# An antibody Fv against a DUF465 domain-containing protein

The target is a DUF465 domain-containing protein from Pseudomonadota: MTVESIAVSNNQPVELFDARSRIAHLEAKVEQADYLLAEALDSSVDYEDMLRKMQMAQKTLKEALGQERELMRLA

The starting Fv, numbered sequentially along each chain: VH: EVQLVESGGGLVQPGGSLRLSCAASGFTFRFYFIHWVRQAPGKGLEWVASIDLRYGNTYYADSVKGRFTISADTSKNTAYLQMNSLRAEDTAVYYCARGSGLALEYWGQGTLVTVSS VL: DIQMTQSPSSLSASVGDRVTITCRASQRLDDYESVAWYQQKPGKAPKLLIYSTDYLQSGVPSRFSGSRSGTDFTLTISSLQPEDFATYYCQQYYFSRPGTFGQGTKVEIK

Predicted starting complex, target first:
Amino acid sequence: MTVESIAVSNNQPVELFDARSRIAHLEAKVEQADYLLAEALDSSVDYEDMLRKMQMAQKTLKEALGQERELMRLA
Amino acid sequence: EVQLVESGGGLVQPGGSLRLSCAASGFTFRFYFIHWVRQAPGKGLEWVASIDLRYGNTYYADSVKGRFTISADTSKNTAYLQMNSLRAEDTAVYYCARGSGLALEYWGQGTLVTVSS
Amino acid sequence: DIQMTQSPSSLSASVGDRVTITCRASQRLDDYESVAWYQQKPGKAPKLLIYSTDYLQSGVPSRFSGSRSGTDFTLTISSLQPEDFATYYCQQYYFSRPGTFGQGTKVEIK
């Protein structure tokens, strides 16, 4: 087995799978925040419920950013 | 005031079909998910189907895939559950609920579906 | 699919008791997947109590609280009141995935 063959066989599929998993996780967090913000903009929502949804959306996005910064720091 | 009103329940023979309706008011319909959750007599809650009213995506429990179809008419603020090939185990009170990004916040009163010979 | 297993299936308690109901997920939930708790009285639709593990729904008394330890999620009623005799359900919730409920816990008067 050549060095080139080993690198393609062992590294690319694992790195691509990990990146796709991280993208899916980020997409889930972004999507959750998007729904919370859309709901917060609904004119039928009272002020306290609107604030809670905005705060939860912000929390979700901050967790996603913090997780990616930590992964980049460890890499 | 958020309201969800189910209708269309009744007695049907095995193999039959029914369409349930969920009439919604008091909120901007297209911003939310609508879910159907059922409860067999004396049993717990079972999620059945969901529709994302923003994008039109639909989701189903394995127990109903291929037999049930969730849909909506945003011009009427109404969601539907088309139930085909009904079985005795589909006998339940069917609730519609408005979902948020966090939970099922508001529920209708339920409509009874009985599947019996 | 994630299974939610509640315990106990029923309990008897007196007014003023602290009540604890546990719901165990069959696998670890991602941080964007939440757990909600619902109360249901006979002949009525469920009512949301707790969302996102430990957030209290508007209008719900502060004697209700939620918590998490690993795959175990807990609903606590700090001092049971007469209106709290009901069946309680947990739910794993993510708006774009199937929602799975626990089998329920019936809280009865002793």

Every structure and effect on binding here is a computed prediction, with nothing measured.

## The heavy-chain loops

Trial 1 combines heavy-chain G26->L, F31->L, Y32->H and L102->V. On the target, the G26 backbone hydrogen-bonds to S44, F31 rests against D42, Y32 touches E39 and hydrogen-bonds to D42, and L102 meets L36 and M56. The variant is predicted to bind less strongly than the starting design. It has no reliable pose, so the responsible swap is unclear.

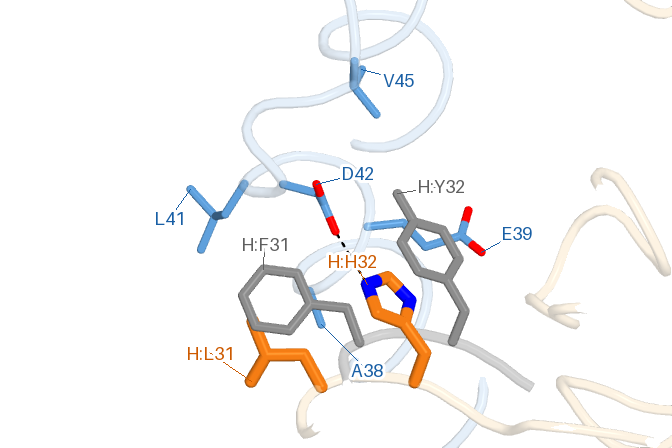
Heavy-chain Y32->H and F31->L near target E39 and D42, with old side chains gray, new ones orange and target residues blue. The close-ups each come from a single predicted structure, whose polar contacts are dashed; the text counts only contacts that most of the models share.

Trial 2 makes heavy-chain F33->L, R54->E and L102->H, plus light-chain Y32->R. F33 and R54 contact target Y35, R54 also forms a salt bridge with target D34, and the light-chain tyrosine lies along target H25, A28 and K29. The predicted effect is strongly negative, again without a dependable pose. A glutamate facing D34 could be repelled, though that cause isn't isolated.

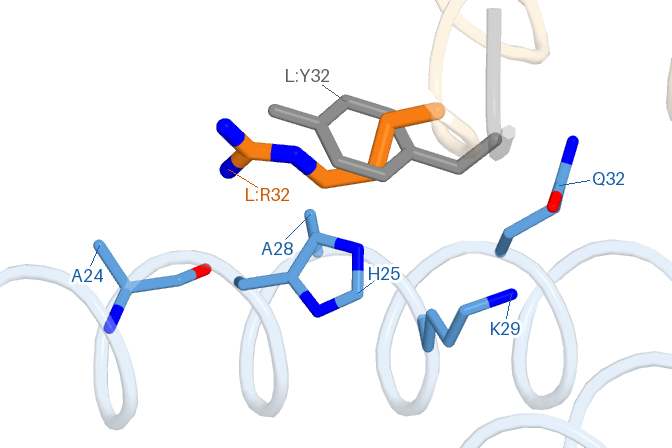
Light-chain Y32->R, laid onto the earlier pose, beside target H25, A28 and K29.

Trial 3 pairs heavy-chain G101->P and L102->F in CDR-H3, where the glycine backbone hydrogen-bonds to target Q32 and E39, next to the leucine's hydrophobic patch. Predicted binding improves, and this becomes the running best. P101 trades those bonds for close contact with target Q32, Y35 and L36, while F102 keeps L36 and M56 and adds Q32. The two rings probably cover this helical surface more fully, and proline may stiffen the loop.

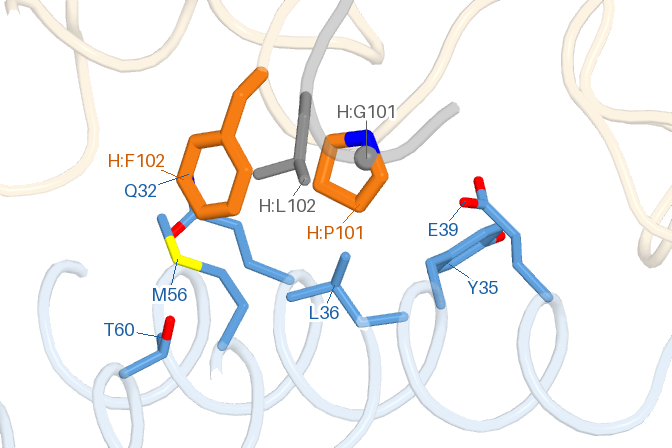
Heavy-chain G101->P and L102->F with target Q32, Y35, L36 and M56.

Trial 4 tries heavy-chain Y55->R, replacing a CDR-H2 tyrosine that leans on target Y35. The variant is predicted to bind more tightly than the running best and takes its place. R55 forms a salt bridge with target E31 and a hydrogen bond to Y35. Arginine's long, positive side chain seems well suited to this acidic stretch.

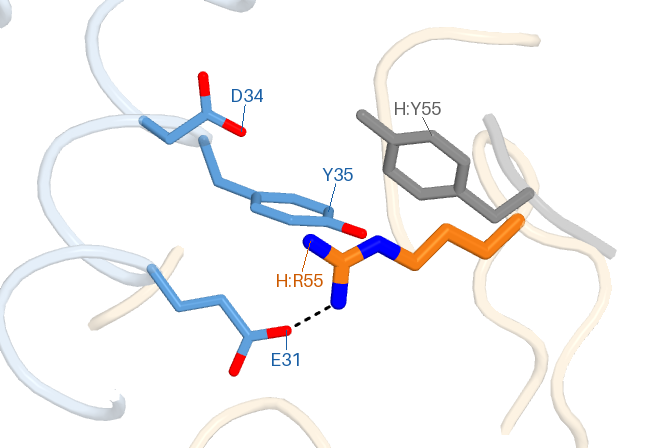
Heavy-chain Y55->R among target E31, D34 and Y35.

Trial 5 makes heavy-chain P101->G, F102->M and E105->F, plus light-chain Y94->M. Besides changing both CDR-H3 rings, it replaces E105, which pairs with target K53, and Y94, which touches target A28 and Q32 and hydrogen-bonds to E31. This is a large predicted loss, and the running best stands. G101 regains a backbone bond to Q32 and M102 still reaches L36 and M56, but F105 and M94 find no lasting partner. The lost packing and salt bridge may both matter.

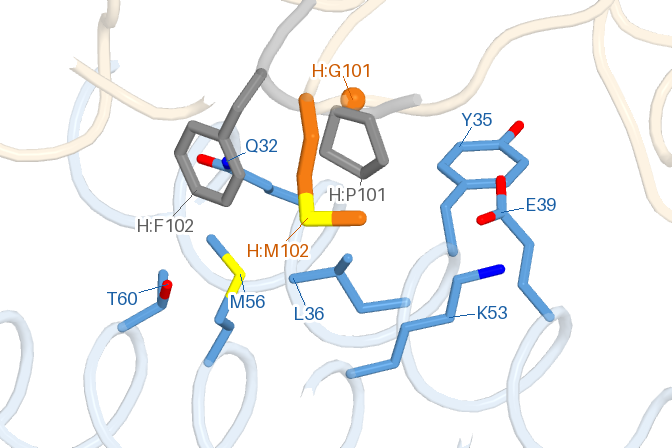
Heavy-chain F102->M and P101->G near target Q32, Y35, L36 and M56.

## Light-chain CDR-L2 and the target's helices

Trial 6 tests light-chain S58->N, where serine only grazes target R52. The swap is expected to leave recognition of the target about the same, and it isn't kept. The longer asparagine lies against R52 and hydrogen-bonds to it. A bond at the rim may do little more than replace one with water.

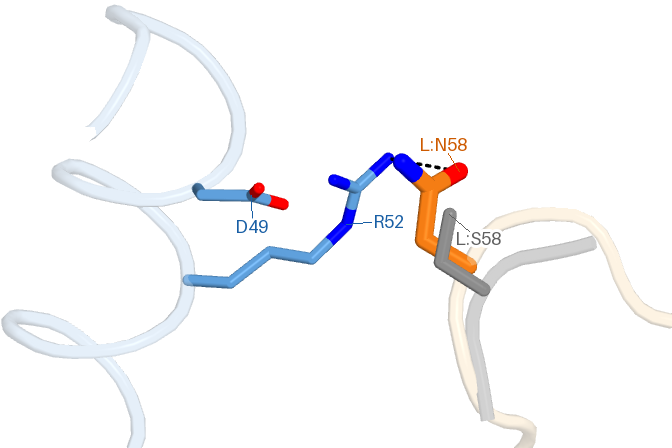
Light-chain S58->N beside target D49 and R52.

Trial 7 combines heavy-chain R55->K and F102->W. The arginine engages target E31 and Y35, and the phenylalanine covers target Q32, L36 and M56. Modelled binding is weaker than for the running best. K55 keeps the salt bridge but lacks the hydrogen bond to Y35, while W102 leaves Q32 and touches target K53. Either could be costly, so preserving charge and aromatic character apparently isn't enough.

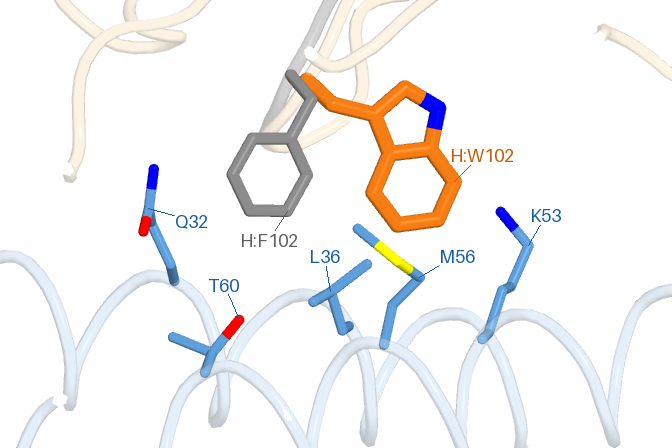
Heavy-chain F102->W with target Q32, L36, K53 and M56.

Trial 8 brings together heavy-chain F31->V and light-chain Y51->Q, S58->N and S96->K. F31 touches target D42, framework residue Y51 touches target M56, S58 brushes target R52, and S96 has no consistent contact. The predicted effect is positive, and all four swaps enter the running best.

V31 sits against target A38 and E39, and Q51 stays on M56. N58 rests on R52 and hydrogen-bonds to target D49, while K96 forms a salt bridge with target E31. That charge pair is a plausible contributor, but no swap can claim the gain alone, and S58->N by itself is predicted to be neutral.

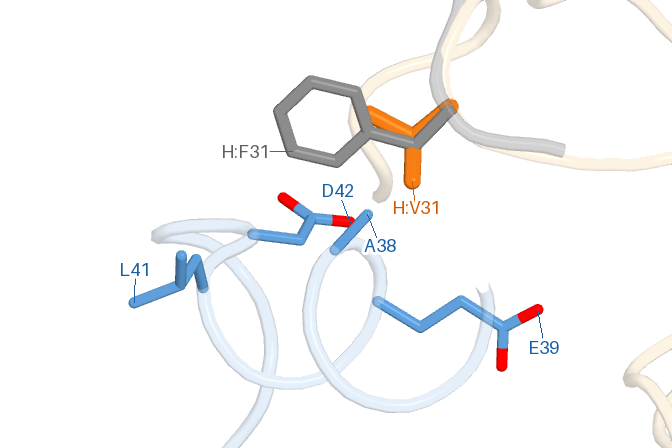
Heavy-chain F31->V near target A38, E39 and D42.

## CDR-H1, CDR-L1 and the surface around target Y35

Trial 9 pairs heavy-chain Y32->R with light-chain D31->E. The tyrosine touches target E39 and hydrogen-bonds to D42, and the aspartate hydrogen-bonds to target Q67 and, through a backbone contact, K29. Predicted binding is much poorer than for the running best. The pose shifts, R32 pairs with target D34, and light-chain E31 loses steady contact. The original residues may help hold the Fv in register, which a new salt bridge doesn't make up for.

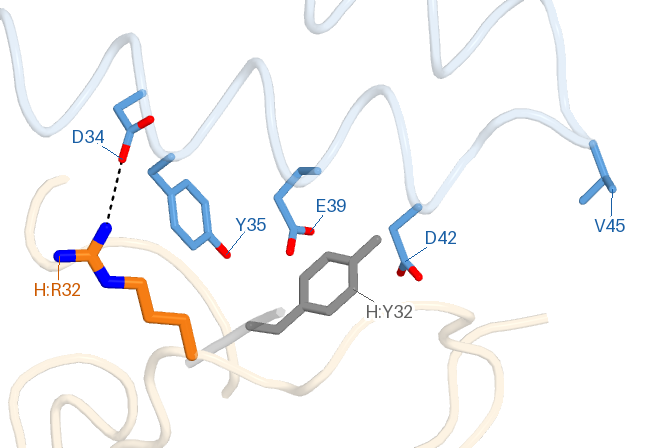
Heavy-chain Y32->R with target D34, E39 and D42.

Trial 10 makes heavy-chain F33->W, enlarging a ring that rests on target Y35. The variant is expected to be a far looser binder than the running best. W33 still touches Y35, but heavy-chain P101 loses target Q32 and L36, and F102 loses target M56. The extra bulk seems to disturb the seating of CDR-H3.

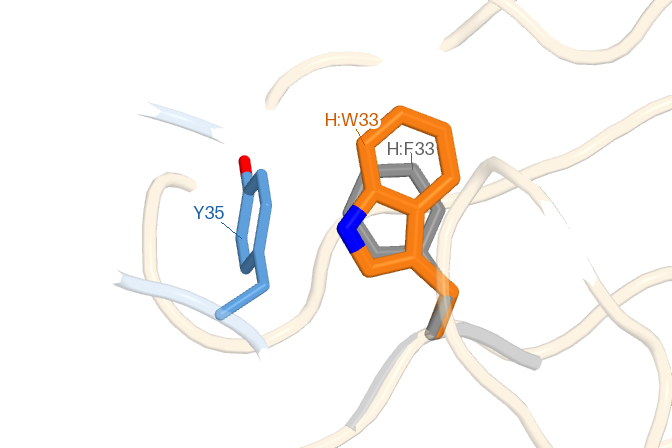
Heavy-chain F33->W against target Y35.

Trial 11 tries heavy-chain P101->W, where proline nestles among target Q32, Y35 and L36. This is a predicted loss, so proline stays. W101 touches target E31, Q32 and Y35, but neighboring F102 comes away from Q32, L36 and M56. Tryptophan probably takes up room the loop needs to lie close.

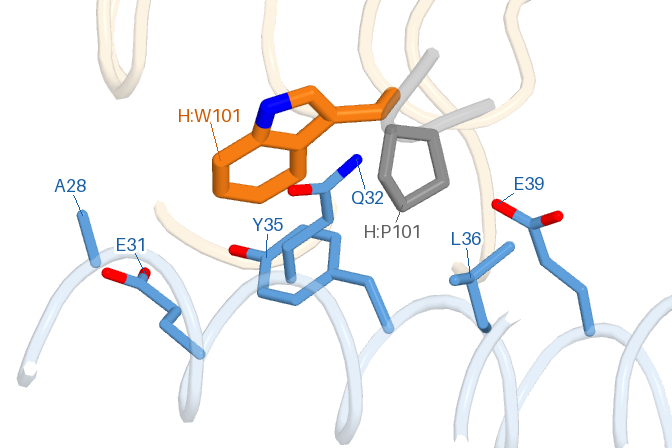
Heavy-chain P101->W among target E31, Q32, Y35 and L36.

Trial 12 tests heavy-chain F102->E, replacing the ring over target Q32, L36 and M56. The swap is predicted to impair recognition and is dropped. E102 retains only M56. A carboxylate likely covers this largely nonpolar patch poorly and is costly to pull out of water.

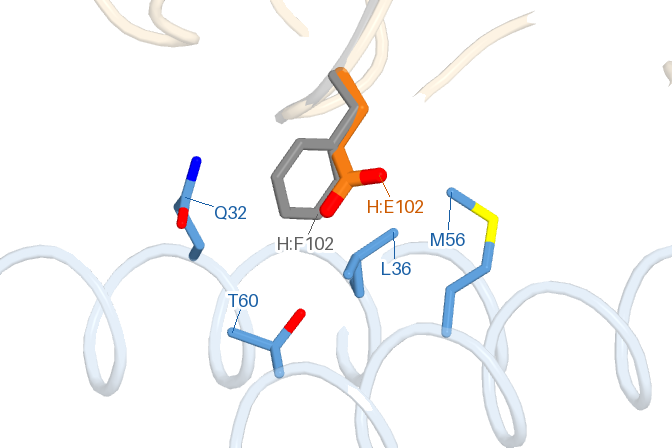
Heavy-chain F102->E near target Q32, L36 and M56.

Trial 13 combines heavy-chain F33->Y, at the contact with target Y35, and light-chain D31->N, at the bonds to target K29 and Q67. The variant is predicted to bind far less strongly than the running best. In a shifted pose, Y33 keeps Y35, N31 has no stable partner, and heavy-chain P101 loses target Q32. Both positions have featured in earlier large losses, so either small change could be responsible.

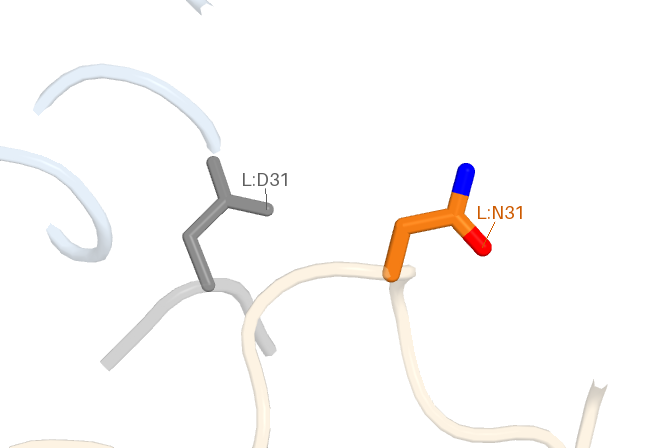
Light-chain D31->N, with the old binder laid onto the new pose and no target residue close enough to draw.

## Around target K53 and K59

Trial 14 makes heavy-chain F27->Y and E105->V. F27 skims target D42 and S44, while E105 forms its salt bridge with target K53 despite lying near the like-charged E39. The computed effect is strongly negative, leaving the running best in place. Y27 only grazes S44, V105 has no steady contact, and light-chain N58 loses its bond to target D49. The missing salt bridge is a reasonable suspect, as in trial 5, though neither trial isolates it.

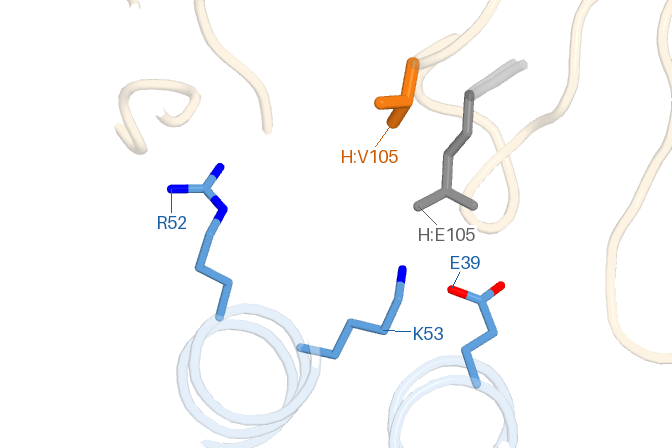
Heavy-chain E105->V near target E39, R52 and K53.

Trial 15 tries light-chain S52->K, where serine lightly touches target M56 and K59. Predicted binding is essentially unaffected, and the swap isn't carried forward. K52 pairs with target E63 but also approaches target K29, and heavy-chain F102 loses target M56. Attraction, repulsion and lost packing may roughly cancel.

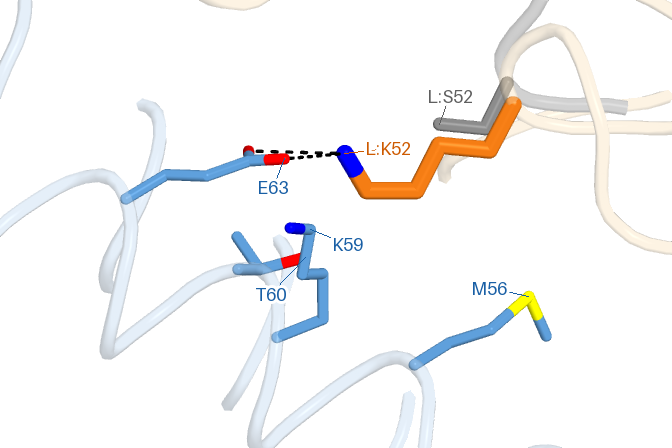
Light-chain S52->K near target M56, K59 and E63.

## What this target wants from a binder

The overall best is the trial 8 design: VH: EVQLVESGGGLVQPGGSLRLSCAASGFTFRVYFIHWVRQAPGKGLEWVASIDLRRGNTYYADSVKGRFTISADTSKNTAYLQMNSLRAEDTAVYYCARGSPFALEYWGQGTLVTVSS VL: DIQMTQSPSSLSASVGDRVTITCRASQRLDDYESVAWYQQKPGKAPKLLIQSTDYLQNGVPSRFSGSRSGTDFTLTISSLQPEDFATYYCQQYYFKRPGTFGQGTKVEIK

It carries heavy-chain F31->V, Y55->R, G101->P and L102->F, with light-chain Y51->Q, S58->N and S96->K. It is predicted to bind far better than the start, with moderate confidence in the modelled interface.

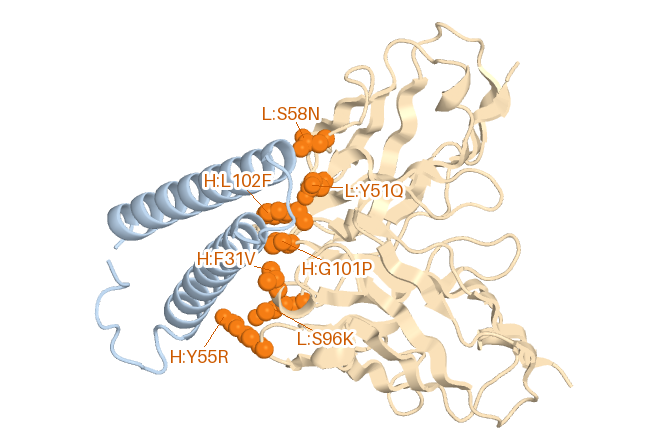
The final complex, with the target pale blue, the binder pale orange and side chains that differ from the start as orange spheres.

The predictions favor closely fitted rings over target Q32, Y35, L36 and M56: phenylalanine at heavy-chain 33 and 102, and compact proline at 101. Beside them, they favor positive side chains facing target E31 and D34. The evidence is clearest for heavy-chain R55, with heavy-chain R54 and light-chain K96 also forming salt bridges.

On less direct evidence, they favor keeping heavy-chain Y32 at target D42, heavy-chain E105 at target K53, and light-chain D31 at target K29 and Q67. They argue against tryptophan at heavy-chain 33 or 101 and an acid at 102. Extra polar contacts at the rim, made singly, bring no clear predicted gain.